Substitutions in a minibinder against a PqqD family peptide chaperone

The target is an HPr-rel-A system PqqD family peptide chaperone from Roseateles, possibly just one domain of it. Its site combines a set of strands with neighbouring helices and loops.

Target sequence: MTKPLWTVARPADLCWRDWDELGAIYDDGSGSTHLADALSIELLALLAQRPHSVTALVETLADALPENMGADIAAAFFERQLQALQDLALVRQLPPSA

Starting design (94 residues): SKVYDYEGEIIAKLDDGTLVTANARYIPEPVLSFILSVNVQKVKNKGDYDIDNPEDRFELGILVGLKFLKKVTDLGDNLIFSDDDIKVELRRLN

Predicted starting complex, target first:
Amino acid sequence: MTKPLWTVARPADLCWRDWDELGAIYDDGSGSTHLADALSIELLALLAQRPHSVTALVETLADALPENMGADIAAAFFERQLQALQDLALVRQLPPSA
Amino acid sequence: SKVYDYEGEIIAKLDDGTLVTANARYIPEPVLSFILSVNVQKVKNKGDYDIDNPEDRFELGILVGLKFLKKVTDLGDNLIFSDDDIKVELRRLN
């Protein structure tokens, strides 16, 4: 069994603005503009570059998380973040390689 | 979660008469994070923006989203969070 990989659903549809404390993404496919905190924007930027597992996101974004956050708590946080982004059709899971 | 003025899938009227649909989501623990989504197709007062132009759609969405974020901040006493994925619910006592 393979851990799920997450990716941006339609990277060609996205336009980006990034400021220090927040960013914005326009999704031309849906017509929606999403304002988000800097961590959420960086997570999406990573997924736009290549697919990531939650484990890989925890490792890559560790410096952006509170020092006292354990890996299990960070993974649960990113799982909830990814679910919210999936509900907005911004990300999707790749099918497992069986 | 109950919808009042600016919650979840919210239809809100801003001070300039603009109608928006917004979806706000916050993740408070262990890190406060948010996503606010604005669909500019439902914006009534477009000012000088041309919604046939993608750049103008993006700019209008940013403007409306920032106005909505400011309104949520001003109403902080009535903010309610949901347990599902973290929602921002705005509720006013009449």

All structures and outcomes here were computed, with no affinity measured. The binder's third strand was modelled pairing with the target's backbone at Thr33, Leu35 and Asp37. Its first helix covered the target's strands, while its second strand and following loop faced the helical side of the site. Substitutions always refer to the binder, and each variant was built from and compared with the current lead, initially the starting design.

1. N23D, F34Y and G65Y came first. Phe34 lay against target Leu35, Ala36 and Asp37, while Asn23 and Gly65 grazed target Leu88 and Leu35, respectively. Predicted affinity decreased sharply. No reliable complex emerged, so the culprit was unclear, though tyrosine at 65 may have crowded the interface.

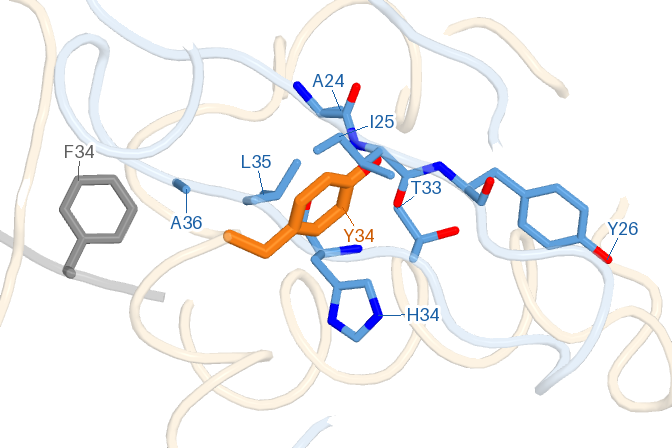
F34Y near target His34, Leu35 and Ala36, overlaid on the earlier pose, with the old side chain gray, the new one orange and target residues blue. Throughout, dashed lines are the polar contacts of just the one model drawn; the text counts only contacts that most of the models share.

2. S33Q, N39E and G65A were combined. Ser33 hydrogen-bonded to target Asp37, Ser40 and Gln81; Asn39 brushed target Gly31 and Ser32, and Gly65 brushed Leu35. The modelled variant was seemingly a much weaker binder. Its placement was uncertain, but glutamine may have been too long for serine's compact bonding network.

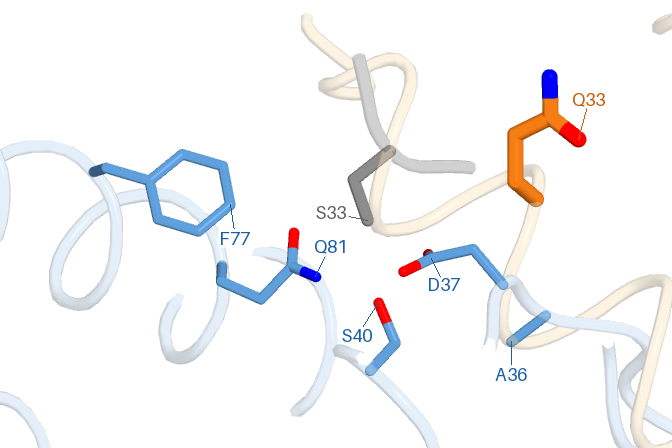
S33Q overlaid on the earlier pose, with target Asp37, Ser40 and Gln81.

3. S37N, V38Y and V40L altered the third strand. Ser37 hydrogen-bonded to target His34, Val38 paired with the backbone of target Thr33, and Val40 made no lasting contact. The set likely disfavored complex formation strongly. The binder shifted and none of the new residues engaged the target consistently, suggesting disrupted strand pairing.

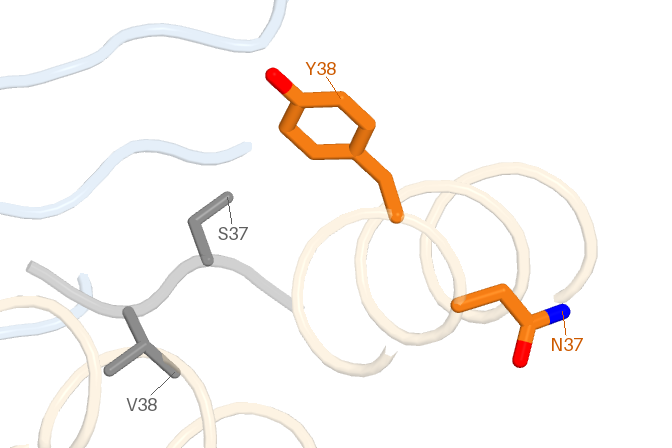
S37N and V38Y, with the old binder overlaid on the new pose and no target residue near enough to draw.

4. P30I, I35M and I62Y replaced three nonpolar residues. Pro30 touched target Met69 and Ile73; Ile35 touched His34, Ala36 and Leu88; Ile62 touched Arg17, Trp19 and Ala24. The binder was predicted to hold on far more loosely. With no dependable pose, crowding by the longer side chains was only a guess.

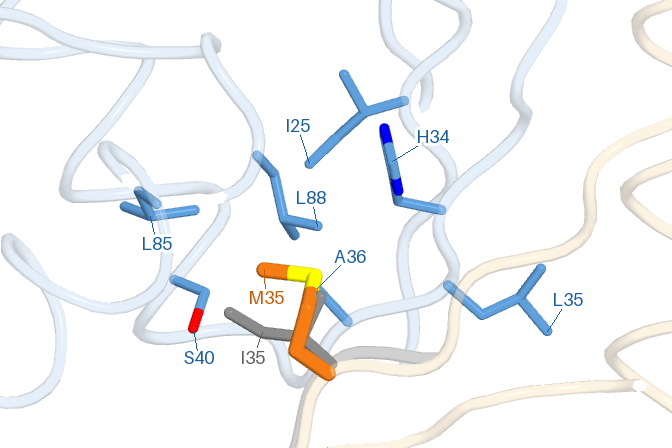
I35M with target His34, Ala36 and Leu88.

5. P30L, I35V and F58T revisited Pro30 and Ile35, and replaced Phe58, which spread over target Cys15 to Arg17, Ala24 to Tyr26, and Thr33. The set appeared beneficial to predicted binding and became the current lead. Leu30 had no persistent contact, Val35 kept only target Leu88, and Thr58 only Tyr26. Binder Leu32 gained target Pro66, while binder Arg25 and Ile27 shifted to Leu88 and Ala84, respectively. The loop may have settled better, but the contacts did not explain the gain.

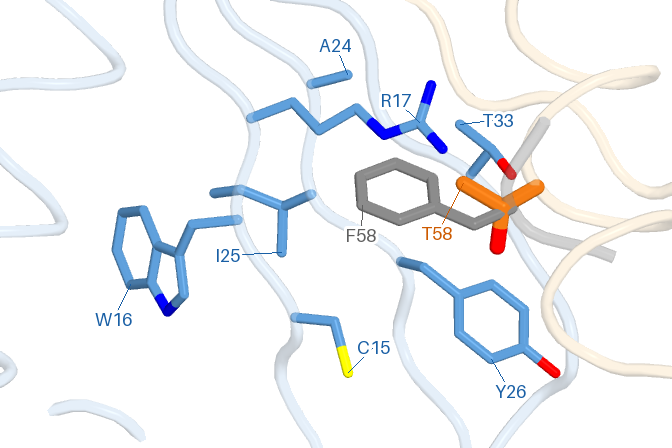
F58T with target Cys15, Arg17, Tyr26 and Thr33.

6. E29H, V31I and V38N followed. Glu29 rested on target Phe77, Val31 skimmed Pro66, and Val38 paired with Thr33. They yielded a far looser predicted binder. In a changed pose, His29 grazed target Asp37 and Gln81, Ile31 met Ala36 and Leu88, and Asn38 lost the pairing. Asparagine favors strands less than valine does, which may have contributed.

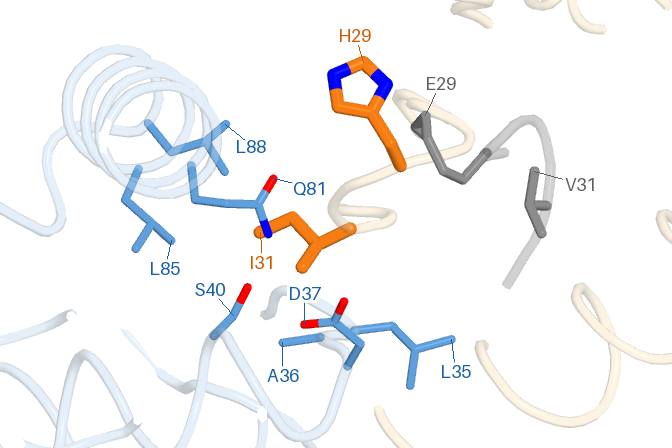
V31I and E29H near target Ala36, Asp37 and Leu88, with the old binder overlaid on the new pose.

7. T58F put phenylalanine back where Thr58 reached only target Tyr26. Predicted affinity increased, making this the current lead, with P30L and I35V retained. Phe58 covered target Cys15, Arg17, Ala24, Ile25, Tyr26 and Thr33, probably burying surface that small, polar threonine left exposed. The earlier gain therefore seemed to come from P30L, I35V or both.

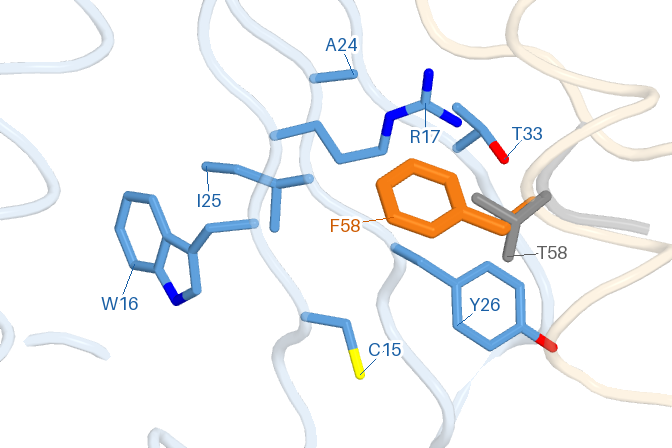
T58F with target Cys15, Ala24, Ile25 and Tyr26.

8. N23Y, P54R and I62Q came together. Asn23 lacked a regular partner, Pro54 sat on target Tyr26, and Ile62 on Arg17, Trp19 and Ala24. The modelled variant was seemingly no different as a binder and was not kept. Tyr23 stayed unengaged and Arg54 kept target Tyr26. Gln62 still met Trp19 and Ala24 and hydrogen-bonded to Arg17, perhaps offsetting its lower hydrophobicity.

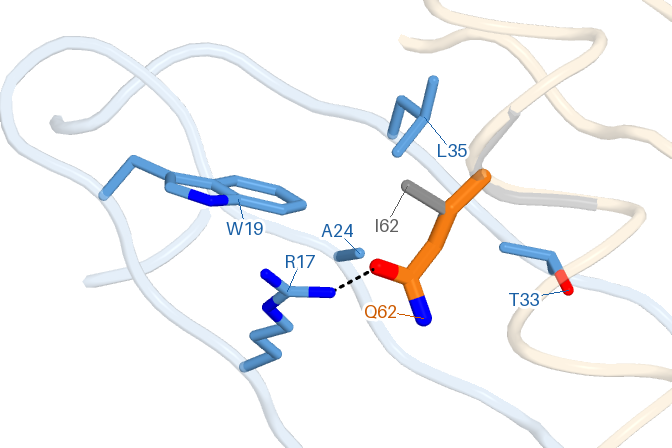
I62Q with target Arg17, Trp19 and Ala24.

9. F58I replaced the ring spanning the target's strands. It likely left complex formation about unaffected, and Phe58 stayed. Ile58 touched only target Cys15 and Tyr26, and the salt bridge to target Arg17 passed from binder Glu59 to Glu55. Since isoleucine sufficed where threonine fell short, hydrophobic bulk seemed to matter more than aromaticity.

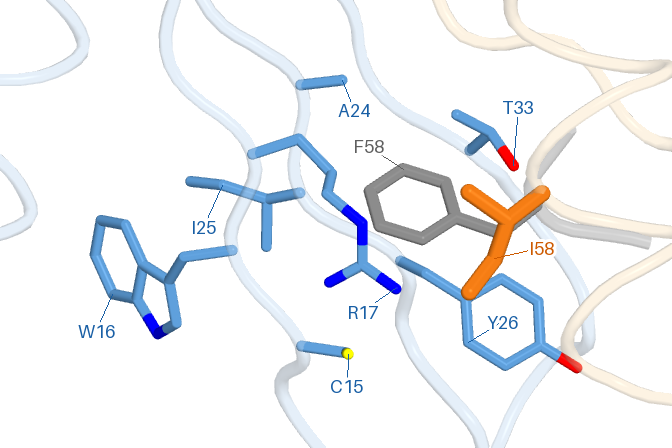
F58I with target Cys15, Arg17 and Tyr26.

10. G65W added a side chain where glycine only skirted target Leu35. The binder was predicted to hold on much more loosely. Trp65 contacted target Thr33, His34 and Leu35, so the loss came despite added contact. The ring probably wedged in too close to the paired strands.

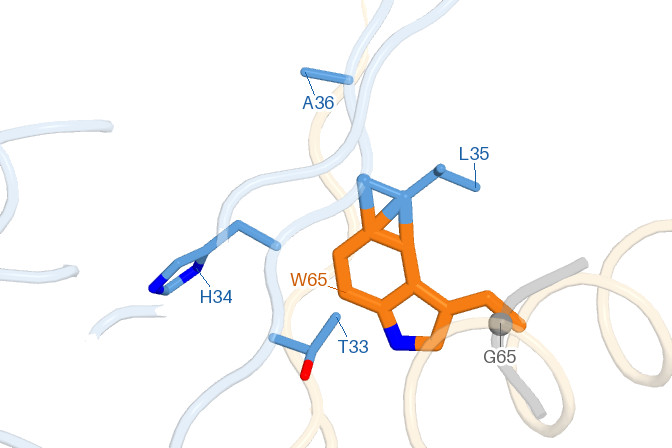
G65W with target Thr33, His34 and Leu35.

11. V35Y, R57Y and G61L were combined. Val35 touched target Leu88, Arg57 lay on Tyr26 and hydrogen-bonded to Gly31's backbone, and Gly61 grazed Thr33. The set appeared severely detrimental to predicted binding. Tyr35 reached target His34, Leu88 and Leu90, Leu61 met Thr33, and Tyr57 lost the Gly31 bond. Binder Phe34 and Asn39 also lost hydrogen bonds, suggesting that the added bulk pried at the interface.

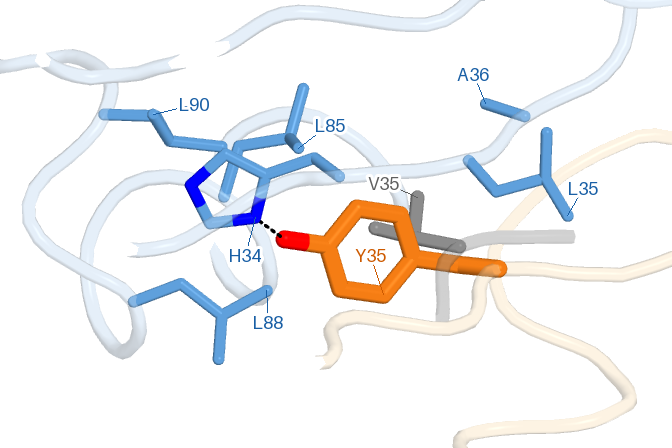
V35Y with target His34, Leu88 and Leu90.

12. F34Y, N39E and R57L came next. Phe34 nestled among target Leu22, Leu35, Ala36 and Asp37; Asn39 hydrogen-bonded to Ser30 and Ser32, and Arg57 to Gly31. They yielded a much looser predicted binder. No trustworthy pose emerged, although losing hydrogen-bond donors at both 39 and 57 was a plausible cause.

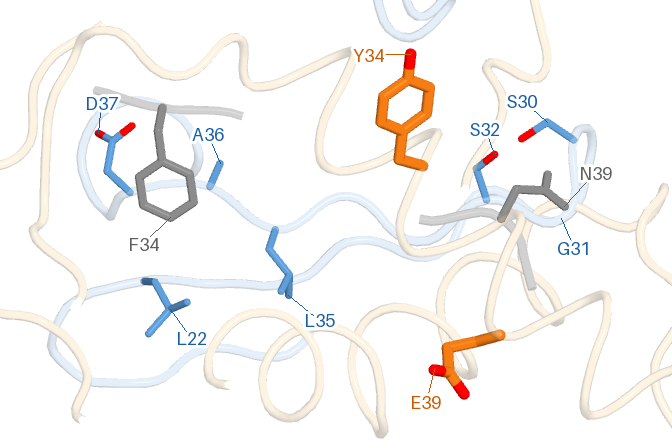
F34Y and N39E overlaid on the earlier pose, near target Leu22, Ser32 and Leu35.

13. N39T alone changed the partner of target Ser30 and Ser32. Predicted affinity was roughly maintained, and the current lead stood. Thr39 kept only the Ser32 hydrogen bond, suggesting that the bond to Ser30's backbone was dispensable.

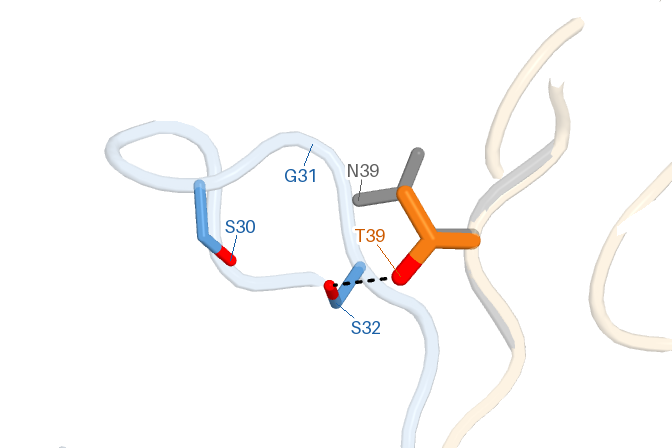
N39T with target Ser30, Gly31 and Ser32.

14. E29K, L32V and F34L were tried together. Glu29 brushed target Arg80, Leu32 lay against Pro66, Met69 and Phe77, and Phe34 against Leu22 and Leu35 to Asp37. The modelled variant was seemingly a far weaker binder. Lys29 grazed target Asp37, Val32 traded Met69 for Leu39, and Leu34 kept only a backbone hydrogen bond to Asp37. Losing the ring's packing may have mattered, though it was not isolated.

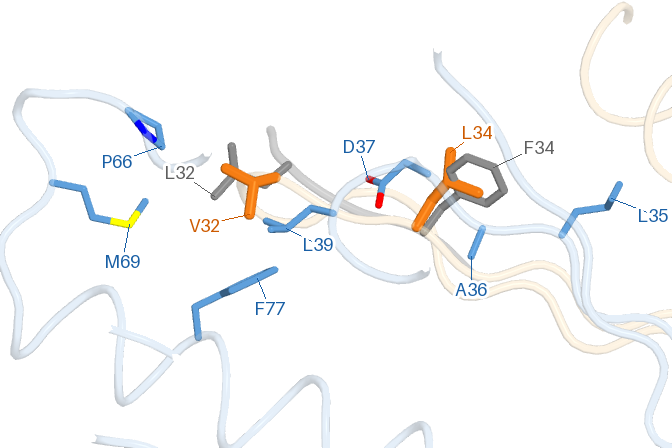
F34L and L32V with target Leu35, Leu39, Pro66 and Phe77.

15. R25E, S33N and I62F spanned the site. Arg25 formed a salt bridge with target Asp87, Ser33 hydrogen-bonded to Gln81, and Ile62 touched Arg17, Trp19 and Ala24. The set likely disfavored complex formation heavily. The complex could not be placed reliably, but repulsion between binder Glu25 and target Asp87 was one candidate.

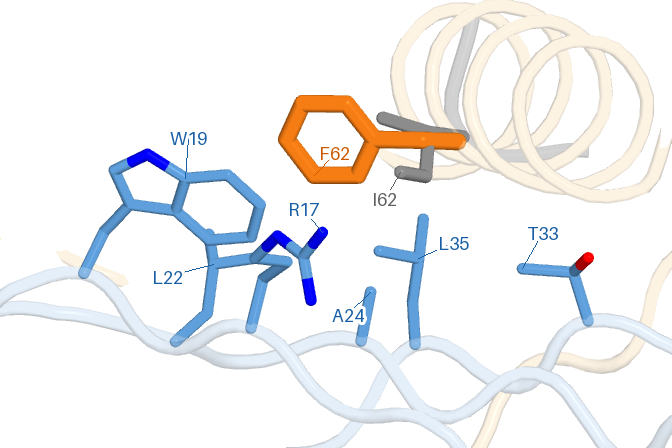
I62F with target Arg17, Trp19 and Ala24.

16. I27M replaced a residue resting on target Ala84. The binder was predicted to hold on about as tightly as the current lead, which stayed. Met27 also reached target Leu88 while binder Arg25 lost it, apparently an even exchange.

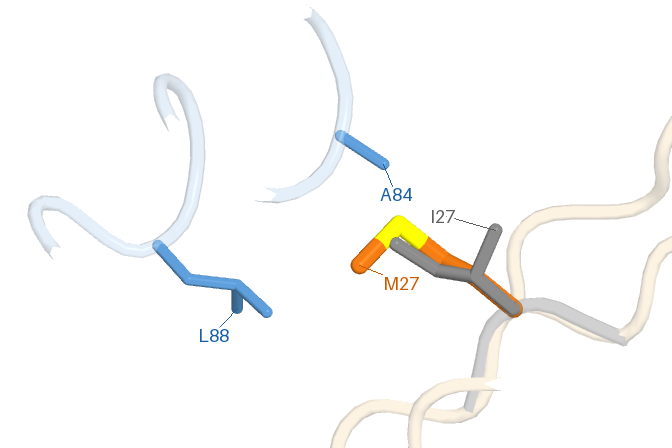
I27M with target Ala84 and Leu88.

The best design overall was variant 7, which differed from the start by just P30L and I35V and was predicted to bind far better, with a confidently modelled interface.

Final design: SKVYDYEGEIIAKLDDGTLVTANARYIPELVLSFVLSVNVQKVKNKGDYDIDNPEDRFELGILVGLKFLKKVTDLGDNLIFSDDDIKVELRRLN

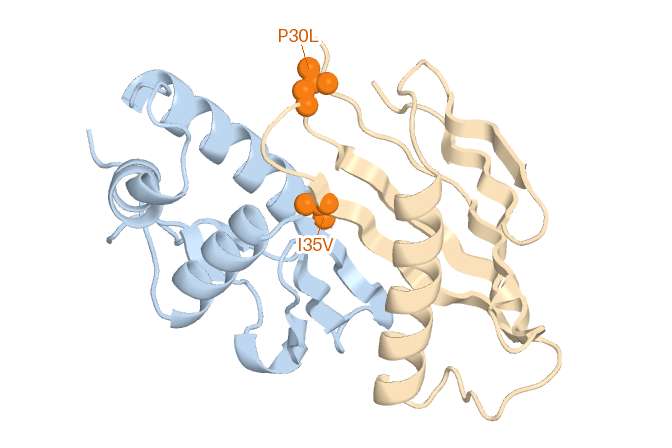
The final complex, with the target pale blue, the binder pale orange and side chains differing from the start as orange spheres.

For this target, the predictions favored a binder strand paired with target Thr33 and Leu35 through Leu36 and Val38, flanked by hydrophobic packing. That meant phenylalanine at binder position 34, leucine at 32 against target Pro66, Met69 and Phe77, and leucine at 30 together with valine at 35. Position 58 suited phenylalanine or isoleucine over target Cys15 and Tyr26, and 27 took isoleucine or methionine.

The favored design also kept binder Arg25 opposite target Asp87, an acidic residue opposite Arg17, Arg57 bonding to Gly31, and serines at 33 and 37 bonding to Gln81 and His34. Binder position 39 accepted asparagine or threonine, and 62 isoleucine or, in combination, glutamine.

The clearest things to avoid were tryptophan at 65 and threonine at 58. Replacing Ser33, Phe34, Val38, Arg57 or Gly61, reversing the charge at 25, or placing glutamate at 39 or an aromatic at 35 or 62 also accompanied large predicted losses, but only alongside other substitutions, so those warnings were less certain.